We start with an antibody Fv modelled against a mostly helical surface of human Alsin (ALS2).

The target sequence: GYIASLHELATTERRFYSKLSDIKSQILRPLLSLENLGTTTTVQLLQEVASRFSKLCYLIGQHGASLSSFLHGVKEARSLVILKHSSLFLDSYTEYCTSITNFLVMGGFQLLAKPAIDFLNKNQELLQDLSEVNDENTQLMEILNTLFFLPIRRLHNYAKVLLKLATCFEVASPEYQKLQDSSSCYECLALHLGRK

The starting design: VH: EVQLVESGAEVKKPGSSVKVSCKASGGTFSDYAISWVRQAPGQGPEWMGGIIPIFDTAKYAPKFQGRVTITADDFAGTVYMELSSLRSEDTAMYYCARESYWGDYFDYWGKGTTVTVSS VL: QSVLTQPPSVSAAPGQKVTISCSGSSSNIGDNYVSWYQQLPGTAPKLLIYDNNWRPSGIPDRFSGSKSGTSATLGITGLQTGDEANYYCGTWDSSLSAGYVFGGGTKLTVL

Here is the predicted structure of the unmutated complex.
Amino acid sequence: GYIASLHELATTERRFYSKLSDIKSQILRPLLSLENLGTTTTVQLLQEVASRFSKLCYLIGQHGASLSSFLHGVKEARSLVILKHSSLFLDSYTEYCTSITNFLVMGGFQLLAKPAIDFLNKNQELLQDLSEVNDENTQLMEILNTLFFLPIRRLHNYAKVLLKLATCFEVASPEYQKLQDSSSCYECLALHLGRK
Amino acid sequence: EVQLVESGAEVKKPGSSVKVSCKASGGTFSDYAISWVRQAPGQGPEWMGGIIPIFDTAKYAPKFQGRVTITADDFAGTVYMELSSLRSEDTAMYYCARESYWGDYFDYWGKGTTVTVSS
Amino acid sequence: QSVLTQPPSVSAAPGQKVTISCSGSSSNIGDNYVSWYQQLPGTAPKLLIYDNNWRPSGIPDRFSGSKSGTSATLGITGLQTGDEANYYCGTWDSSLSAGYVFGGGTKLTVL
């Protein structure tokens, strides 16, 4: 029902935040603290990825923290930020996915300088764990791709949760229509970004 | 380019309240943490608190807890700071500042607005 | 008294090098990333260094930062008269439950 769907959103949002936060603190920030990362162009593209990743991480963390008000009945579903401010979330995901795509098209992690490649190799077990890749023979570069495209999976989850919430309202209601329209927007974006 | 603009300077009497606003141009505002930082004459900056407009959740430095209220109008892109029970030592320059998503610093500052508390 | 301690002033001649220290504790500088801000006379603070040693776009490479233990250092080489300003370190303090702290400031005089 309604509370169960909100609890699912809250639980999965906190779990997703924890994963993104670990990627930022254990991979991105230490990597970007190295003195020699690569060419000026490669570094600029990676800095853009980090900036957009950090925006998503921050928004998702704050969203997760805010959901207690909905679980305690203080706020109604129409005030959910992923519904009320869906364009900001969708734009943030798009900007992030554009940044990582631009970085990878230009050669990606393979063009980083040796200290950066050495850092990534030393952390391969952590990267594999965070990416949830089960095949132990998976190459480092494939692990990194999987890891940095995890946000597309989250968009599908938003779409599913919003649809579950919609079923708690009458089909003719404004609430049902808004929830279903928003679910469709998240799913459409996920499919568009996934075609890469 | 983000630009932050505070409301105009204020002269207030002890015991009264002041409400200052901060508005952004040239970028998104509602999904960033916006902080208020004050600086008394000849002293260093002092963080008062902040808010993320779309989440409407404010945090306050312990020194100002109970006297400061930070609110936001997320569609107008405006953040407000109200400081009550004013004293002469509240005379300072008040800045709004945008926190970077990267985390631990303020990347854009307003030009500041003066609040003067005098009898 | 500031949580983060800086010398009140430093001075050096144009073209010379100066360093500005910032002392804190494990709950702030020790556990968190340090930023530095420049405040020219009559202006708002401006971000100069973040993440201990990284420069934002537009900040020349003669400004540098470092961190060791519970101390941070701002270095300025090739001093110019336009560098005359107050300099503040800043960081998150884990003991303050979401509090940001600044140093008391260091006035740089270029003579």

Every structure and outcome here is a computed prediction, with no experiment to confirm it. Numbering runs sequentially along each chain rather than following an antibody scheme. Binder residues are marked heavy or light; the rest are Alsin's.

The heavy chain dominates the interface. In CDR-H3, heavy W102 nestles among Alsin's K24, L28, R29, L32 and A50, while heavy Y101 lies against S54, K55 and Y58. In CDR-H2, heavy I52, I54 and F55 cover a patch stretching from Y58 to F89. Salt bridges join heavy D31 to K55 and light D51 to R29. This design is our first template, the running best on which each mutant is built.

## Mutant 1

We begin with heavy G50->Y/heavy K59->E/light W54->K. Neither heavy position has a steady contact, and light W54, in CDR-L2, only grazes L32 and L34. Computed binding is about unchanged, so the template stays. Light K54 hydrogen-bonds to the L32 backbone and rests on S33, with no net benefit in this combination.

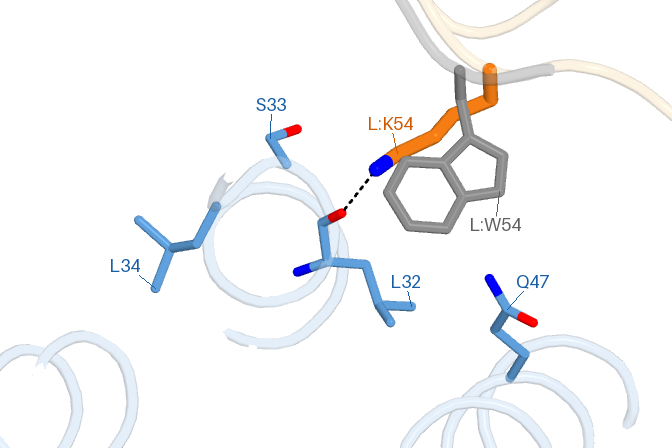
Light W54->K near Alsin's L32, S33 and L34, with the old side chain gray, the new one orange and target residues blue. These views use one predicted model apiece and draw its polar contacts as dashes; the text follows the consensus of the predictions, so the two can differ.

## Mutant 2

Now light W54->R replaces that same grazing tryptophan on its own. The mutant ranks far better and becomes the template. The arginine lies against L32, and heavy Y101 gains a backbone hydrogen bond to Alsin's S54. A long, flexible side chain with a polar tip may fit this helix end better than a rigid ring.

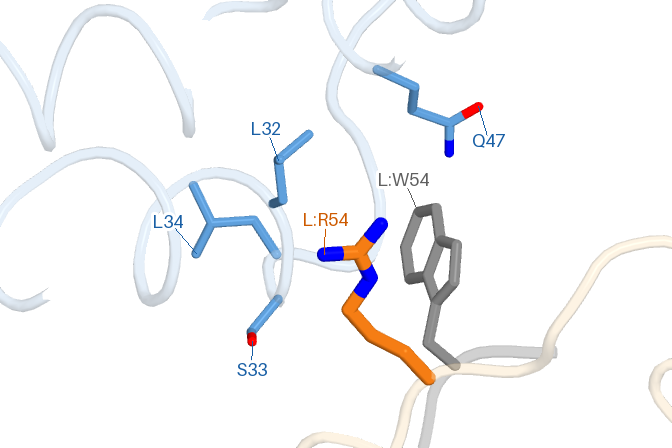
Light W54->R beside Alsin's L32, S33 and L34.

## Mutant 3

Light R54->K/light A98->E changes the arginine on L32 and a CDR-L3 residue off the interface. Computed binding goes down. The lysine reaches S33 and the L32 backbone, but heavy Y101 loses its new hydrogen bond. Positive charge alone may not replace arginine, although the glutamate could also be responsible.

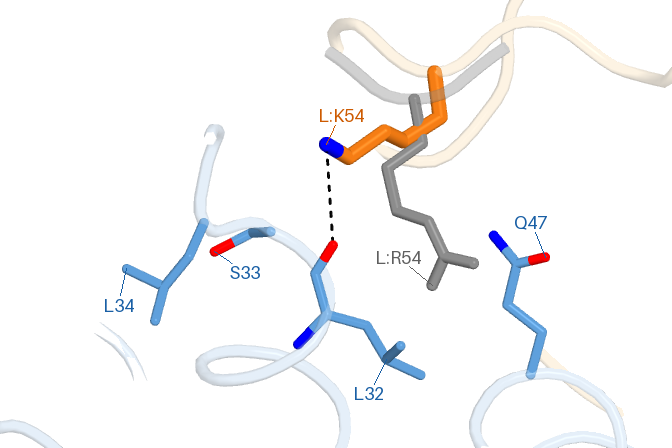
Light R54->K with Alsin's L32, S33 and L34.

## Mutant 4

In heavy G50->W/heavy K59->N/light R54->K, only the arginine starts with a target partner, L32. This mutant is predicted to bind worse. The lysine merely brushes L32 and S33, and heavy W102 loses L28. A looser hold on that helix is a plausible cause, but we cannot assign it to one swap.

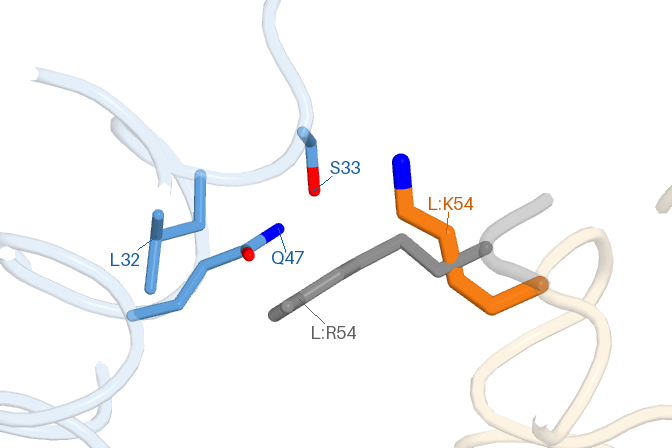
Light R54->K near Alsin's L32, S33 and Q47.

## Mutant 5

Light R54->K/light S94->D pairs the same swap beside L32 with one at a CDR-L3 serine that has no steady contact. It ranks worse. The lysine bonds to the S33 backbone, and heavy Y101 again loses its hydrogen bond to Alsin's S54. The repetition casts suspicion on lysine, though it is not tested alone.

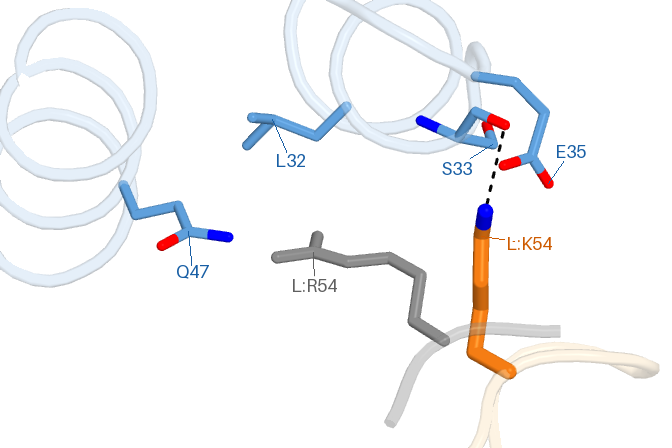
Light R54->K alongside Alsin's L32, S33 and E35.

## Mutant 6

Heavy F106->M/heavy Y108->V/light R54->K changes two non-contacting CDR-H3 residues along with the arginine on L32. The ranking holds about level, and the template keeps arginine. The contacts resemble those of mutant 5, so they don't explain the difference. Perhaps the heavy swaps offset a cost of lysine by adjusting the base of their loop.

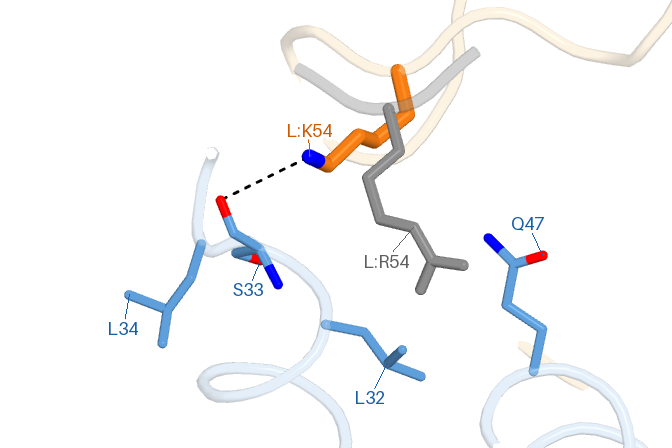
Light R54->K shown with Alsin's L32, S33, L34 and Q47.

## Mutant 7

Next comes heavy S30->R/light N32->K, in CDR-H1 and CDR-L1, where neither old residue holds the target. The pair is predicted to boost binding, and both swaps enter the template. Heavy R30 hydrogen-bonds to H85 and lies against L88, while light K32 finds no partner. Arginine's greater reach is the likelier explanation.

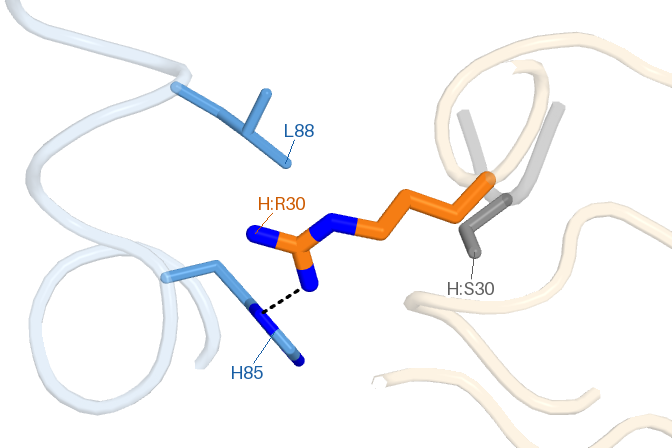
Heavy S30->R beside Alsin's H85 and L88.

## Mutant 8

Heavy K59->Y/light K32->N replaces two lysines that lack steady contacts, restoring the original light residue. Computed binding goes down sharply. The complex is too uncertain for us to read its contacts, so the structural reason stays open.

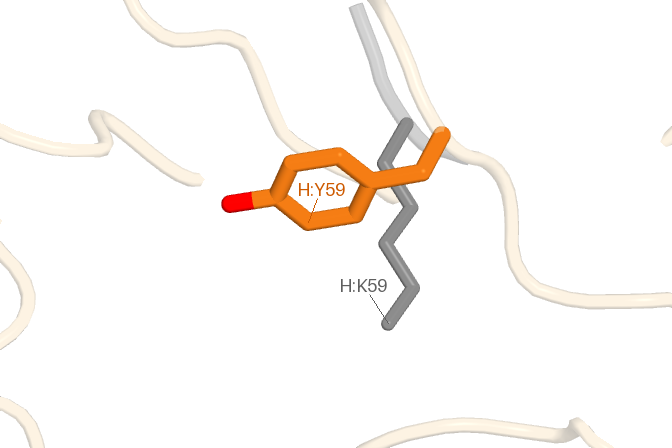
Heavy K59->Y, with no target residue close enough to draw.

## Mutant 9

Heavy D56->G/light K32->N combines that reversion with a CDR-H2 swap, again at residues without steady partners. It ranks about the same, and the template stands. Neither new residue engages Alsin. Light K32 therefore looks dispensable, which points toward heavy R30 for the gain in mutant 7 and heavy Y59 for the loss in mutant 8.

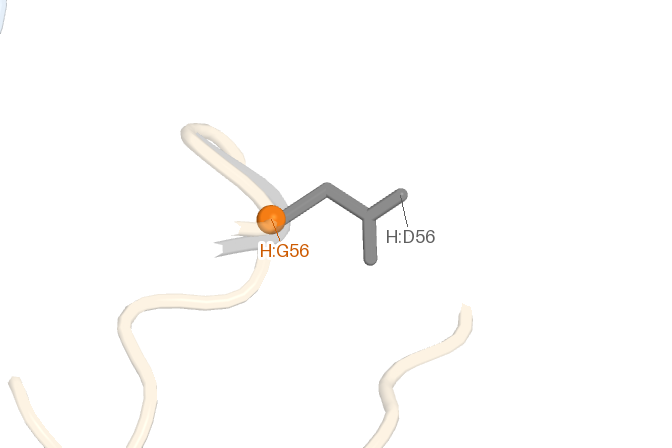
Heavy D56->G, with no Alsin residue in drawing range.

## Mutant 10

Heavy D31->L/heavy D56->G/light K32->N repeats those two swaps and also replaces the aspartate that pairs with K55 and touches L88. The mutant is predicted to bind worse. Leucine contacts K55, L59 and L88, but cannot form a salt bridge. It is the only difference from mutant 9, which suggests that the charge pair is worth more than extra nonpolar contact.

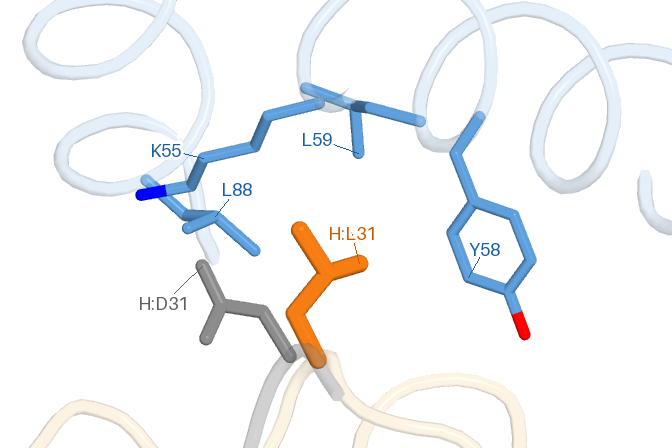
Heavy D31->L among Alsin's K55, Y58, L59 and L88.

## Mutant 11

With heavy I52->N/heavy E99->M, we change an isoleucine resting on Y58 and Q62 and a CDR-H3 glutamate that skims Y58. Computed binding drops. Heavy N52 hydrogen-bonds to Y58, heavy M99 has no partner, and heavy R30 and Y101 lose hydrogen bonds. The new polar contacts apparently fail to replace the old fit, though either swap could be the cause.

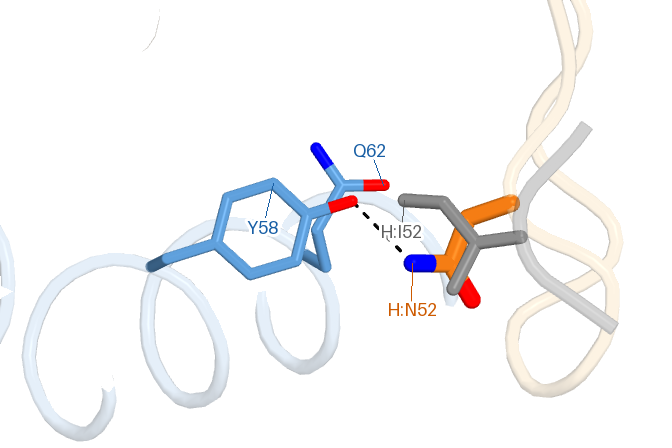
Heavy I52->N next to Alsin's Y58 and Q62.

## Mutant 12

Heavy D31->E/heavy T57->S lengthens the acid touching K55 and L88 and trims a non-contacting CDR-H2 threonine. It ranks slightly better, and we carry both swaps forward. Glutamate keeps the salt bridge and the L88 contact, while serine just reaches Q62. Keeping the charge probably makes the change tolerable, but the small gain has no clear source.

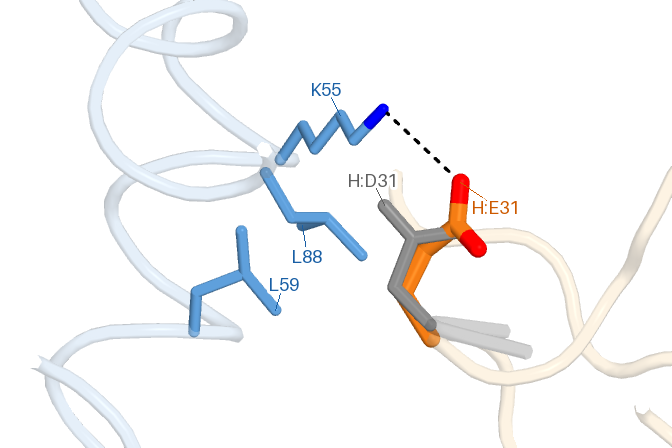
Heavy D31->E with Alsin's K55, L59 and L88.

## Mutant 13

Heavy R30->S/heavy G103->Q changes the arginine bonded to H85 and a CDR-H3 glycine that brushes K24 and R29. The result ranks far worse. Glutamine leans on Y58, serine makes no steady contact, heavy F75 leaves K84 and H85, and heavy Y101 loses its bond to K24. Losses at both ends suggest a shifted binder, to which either swap may contribute.

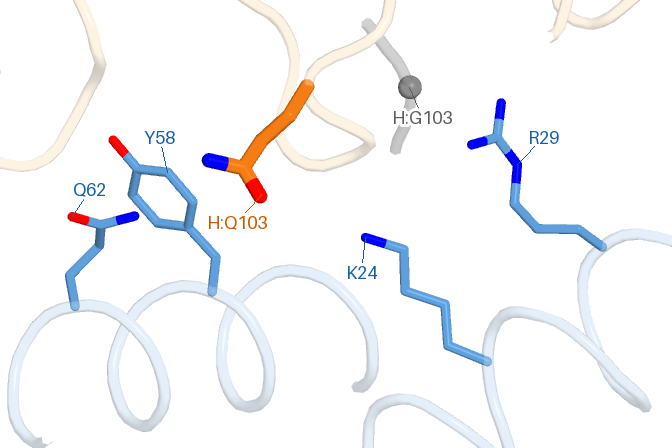
Heavy G103->Q amid Alsin's K24, R29, Y58 and Q62.

## Mutant 14

Heavy R98->K is a single swap at the base of CDR-H3, where the arginine has no steady target contact. It is predicted to diminish binding slightly. Lysine has no partner either, and the contacts gained elsewhere don't explain the dip. Arginine may help support the loop from within.

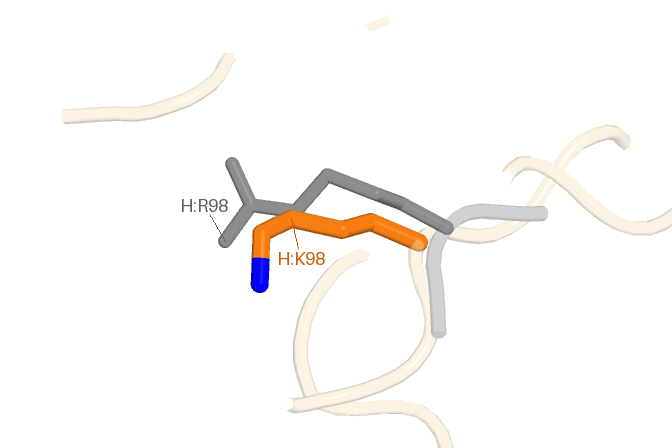
Heavy R98->K, with no target residue near enough to show.

## Mutant 15

In heavy D56->G/light S35->N/light N53->K, the aspartate now grazes K75, and neither light residue engages Alsin. Computed binding goes up slightly, making this the template. Light K53 skims S33 and E35, the other two new residues have no partners, and heavy I54 gains V81. Attraction between the lysine and E35 might help, but no swap is isolated.

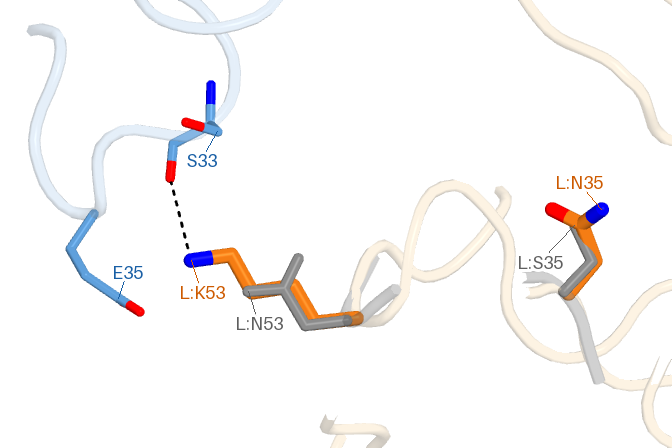
Light N53->K/light S35->N, shown with Alsin's S33 and E35.

## Mutant 16

Heavy G103->E/light D31->E/light N35->S alters the glycine brushing R29 and two non-contacting CDR-L1 residues. This ranks slightly worse. Heavy E103 settles on Y58, and R29 gains bonds to CDR-H3, but heavy W102 loses L28 and its hydrogen bond to K24. Together with mutant 13, this hints that glycine preserves the loop's preferred shape.

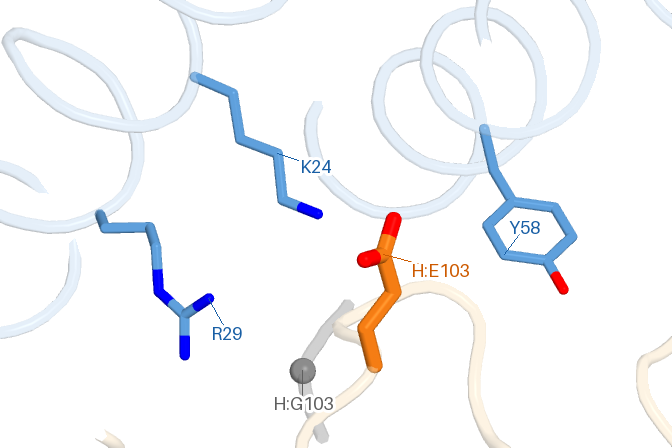
Heavy G103->E near Alsin's K24, R29 and Y58.

## Mutant 17

Light D31->N removes a charge from a CDR-L1 position with no steady partner. Predicted binding is essentially unchanged, and we keep the template. Asparagine also stays clear of Alsin, so this charge seems to matter little.

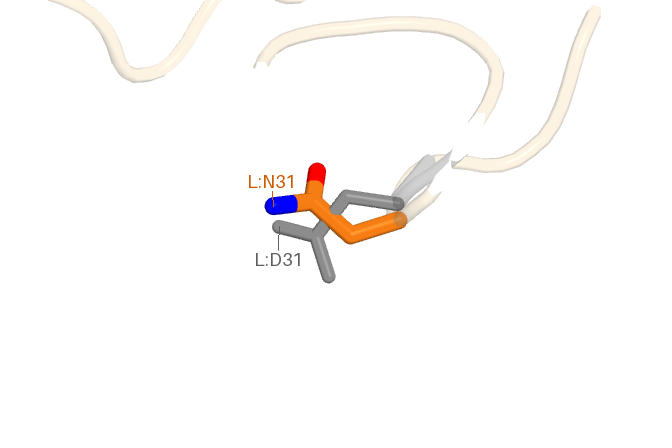
Light D31->N, with no Alsin residue close enough to appear.

## Mutant 18

Heavy I52->Q/heavy W102->E/light R54->L changes three contacts: isoleucine on Y58 and Q62, tryptophan among K24, L28, R29, L32 and A50, and arginine, now bonded to the L32 backbone. The mutant is predicted to bind worse. Glutamine keeps both partners, but glutamate trades the tryptophan's whole site for Alsin's S54, and leucine has no steady contact. Those last two changes are the likelier causes, since a small acid cannot cover a broad nonpolar patch and leucine's side chain cannot donate a hydrogen bond.

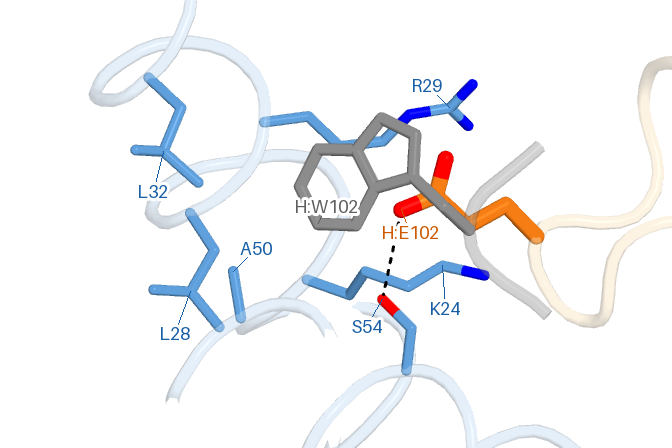
Heavy W102->E with Alsin's K24, L28, R29, L32, A50 and S54.

## Mutant 19

Heavy I54->L moves a branch point in the side chain lying against V81, H85 and L88. Computed binding goes down steeply. Leucine keeps only H85, heavy R30 loses H85 and L88, and heavy F55 loses H63. Because size and hydrophobicity hardly change, isoleucine's shape is probably what seats this loop and its neighbours.

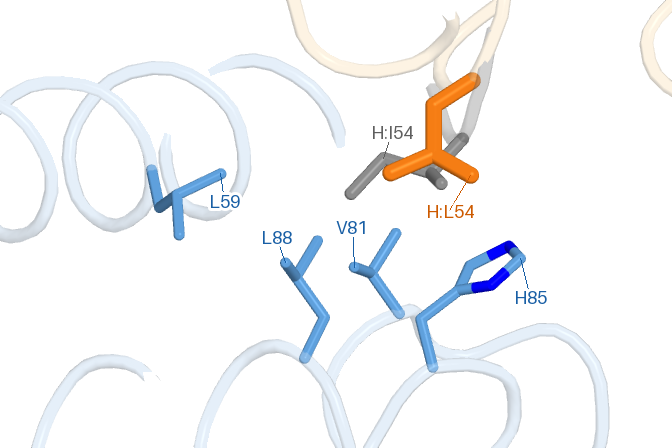
Heavy I54->L beside Alsin's L59, V81, H85 and L88.

## What Alsin wants from a binder

The best design is mutant 15, which ranks far better than the start and has a confidently predicted interface. It carries heavy S30->R/D31->E/D56->G/T57->S and light N32->K/S35->N/N53->K/W54->R.

Its sequence: VH: EVQLVESGAEVKKPGSSVKVSCKASGGTFREYAISWVRQAPGQGPEWMGGIIPIFGSAKYAPKFQGRVTITADDFAGTVYMELSSLRSEDTAMYYCARESYWGDYFDYWGKGTTVTVSS VL: QSVLTQPPSVSAAPGQKVTISCSGSSSNIGDKYVNWYQQLPGTAPKLLIYDNKRRPSGIPDRFSGSKSGTSATLGITGLQTGDEANYYCGTWDSSLSAGYVFGGGTKLTVL

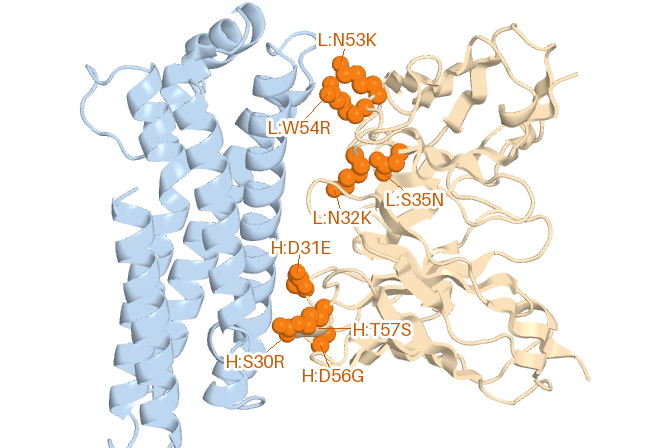
The whole final complex, with Alsin pale blue, the binder pale orange and side chains that differ from the start as orange spheres.

The predictions favor a closely fitted nonpolar core. That means aromatic heavy Y101 and W102 against the helices, with their backbones bonded to K24, and heavy I52, I54 and F55 across Y58, Q62, V81 and L88. Framework residues heavy D74 and F75 extend the interface over K84 and H85, while light Y33 and D51 hold R29, though none of these four is swapped.

Around that core, the predictions favor an acid at heavy 31 for K55, an arginine at heavy 30 to reach H85, and an arginine at light 54 beside L32, the clearest gain from a single swap.

They argue against leucine at heavy 54 or heavy 31. More tentatively, because the swaps come in groups, they disfavor asparagine at heavy 52, tyrosine at heavy 59, an acid at heavy 102, replacing heavy G103, and lysine for light R54. On this surface, even closely related side chains can differ greatly in predicted binding, so shape deserves as much attention as charge.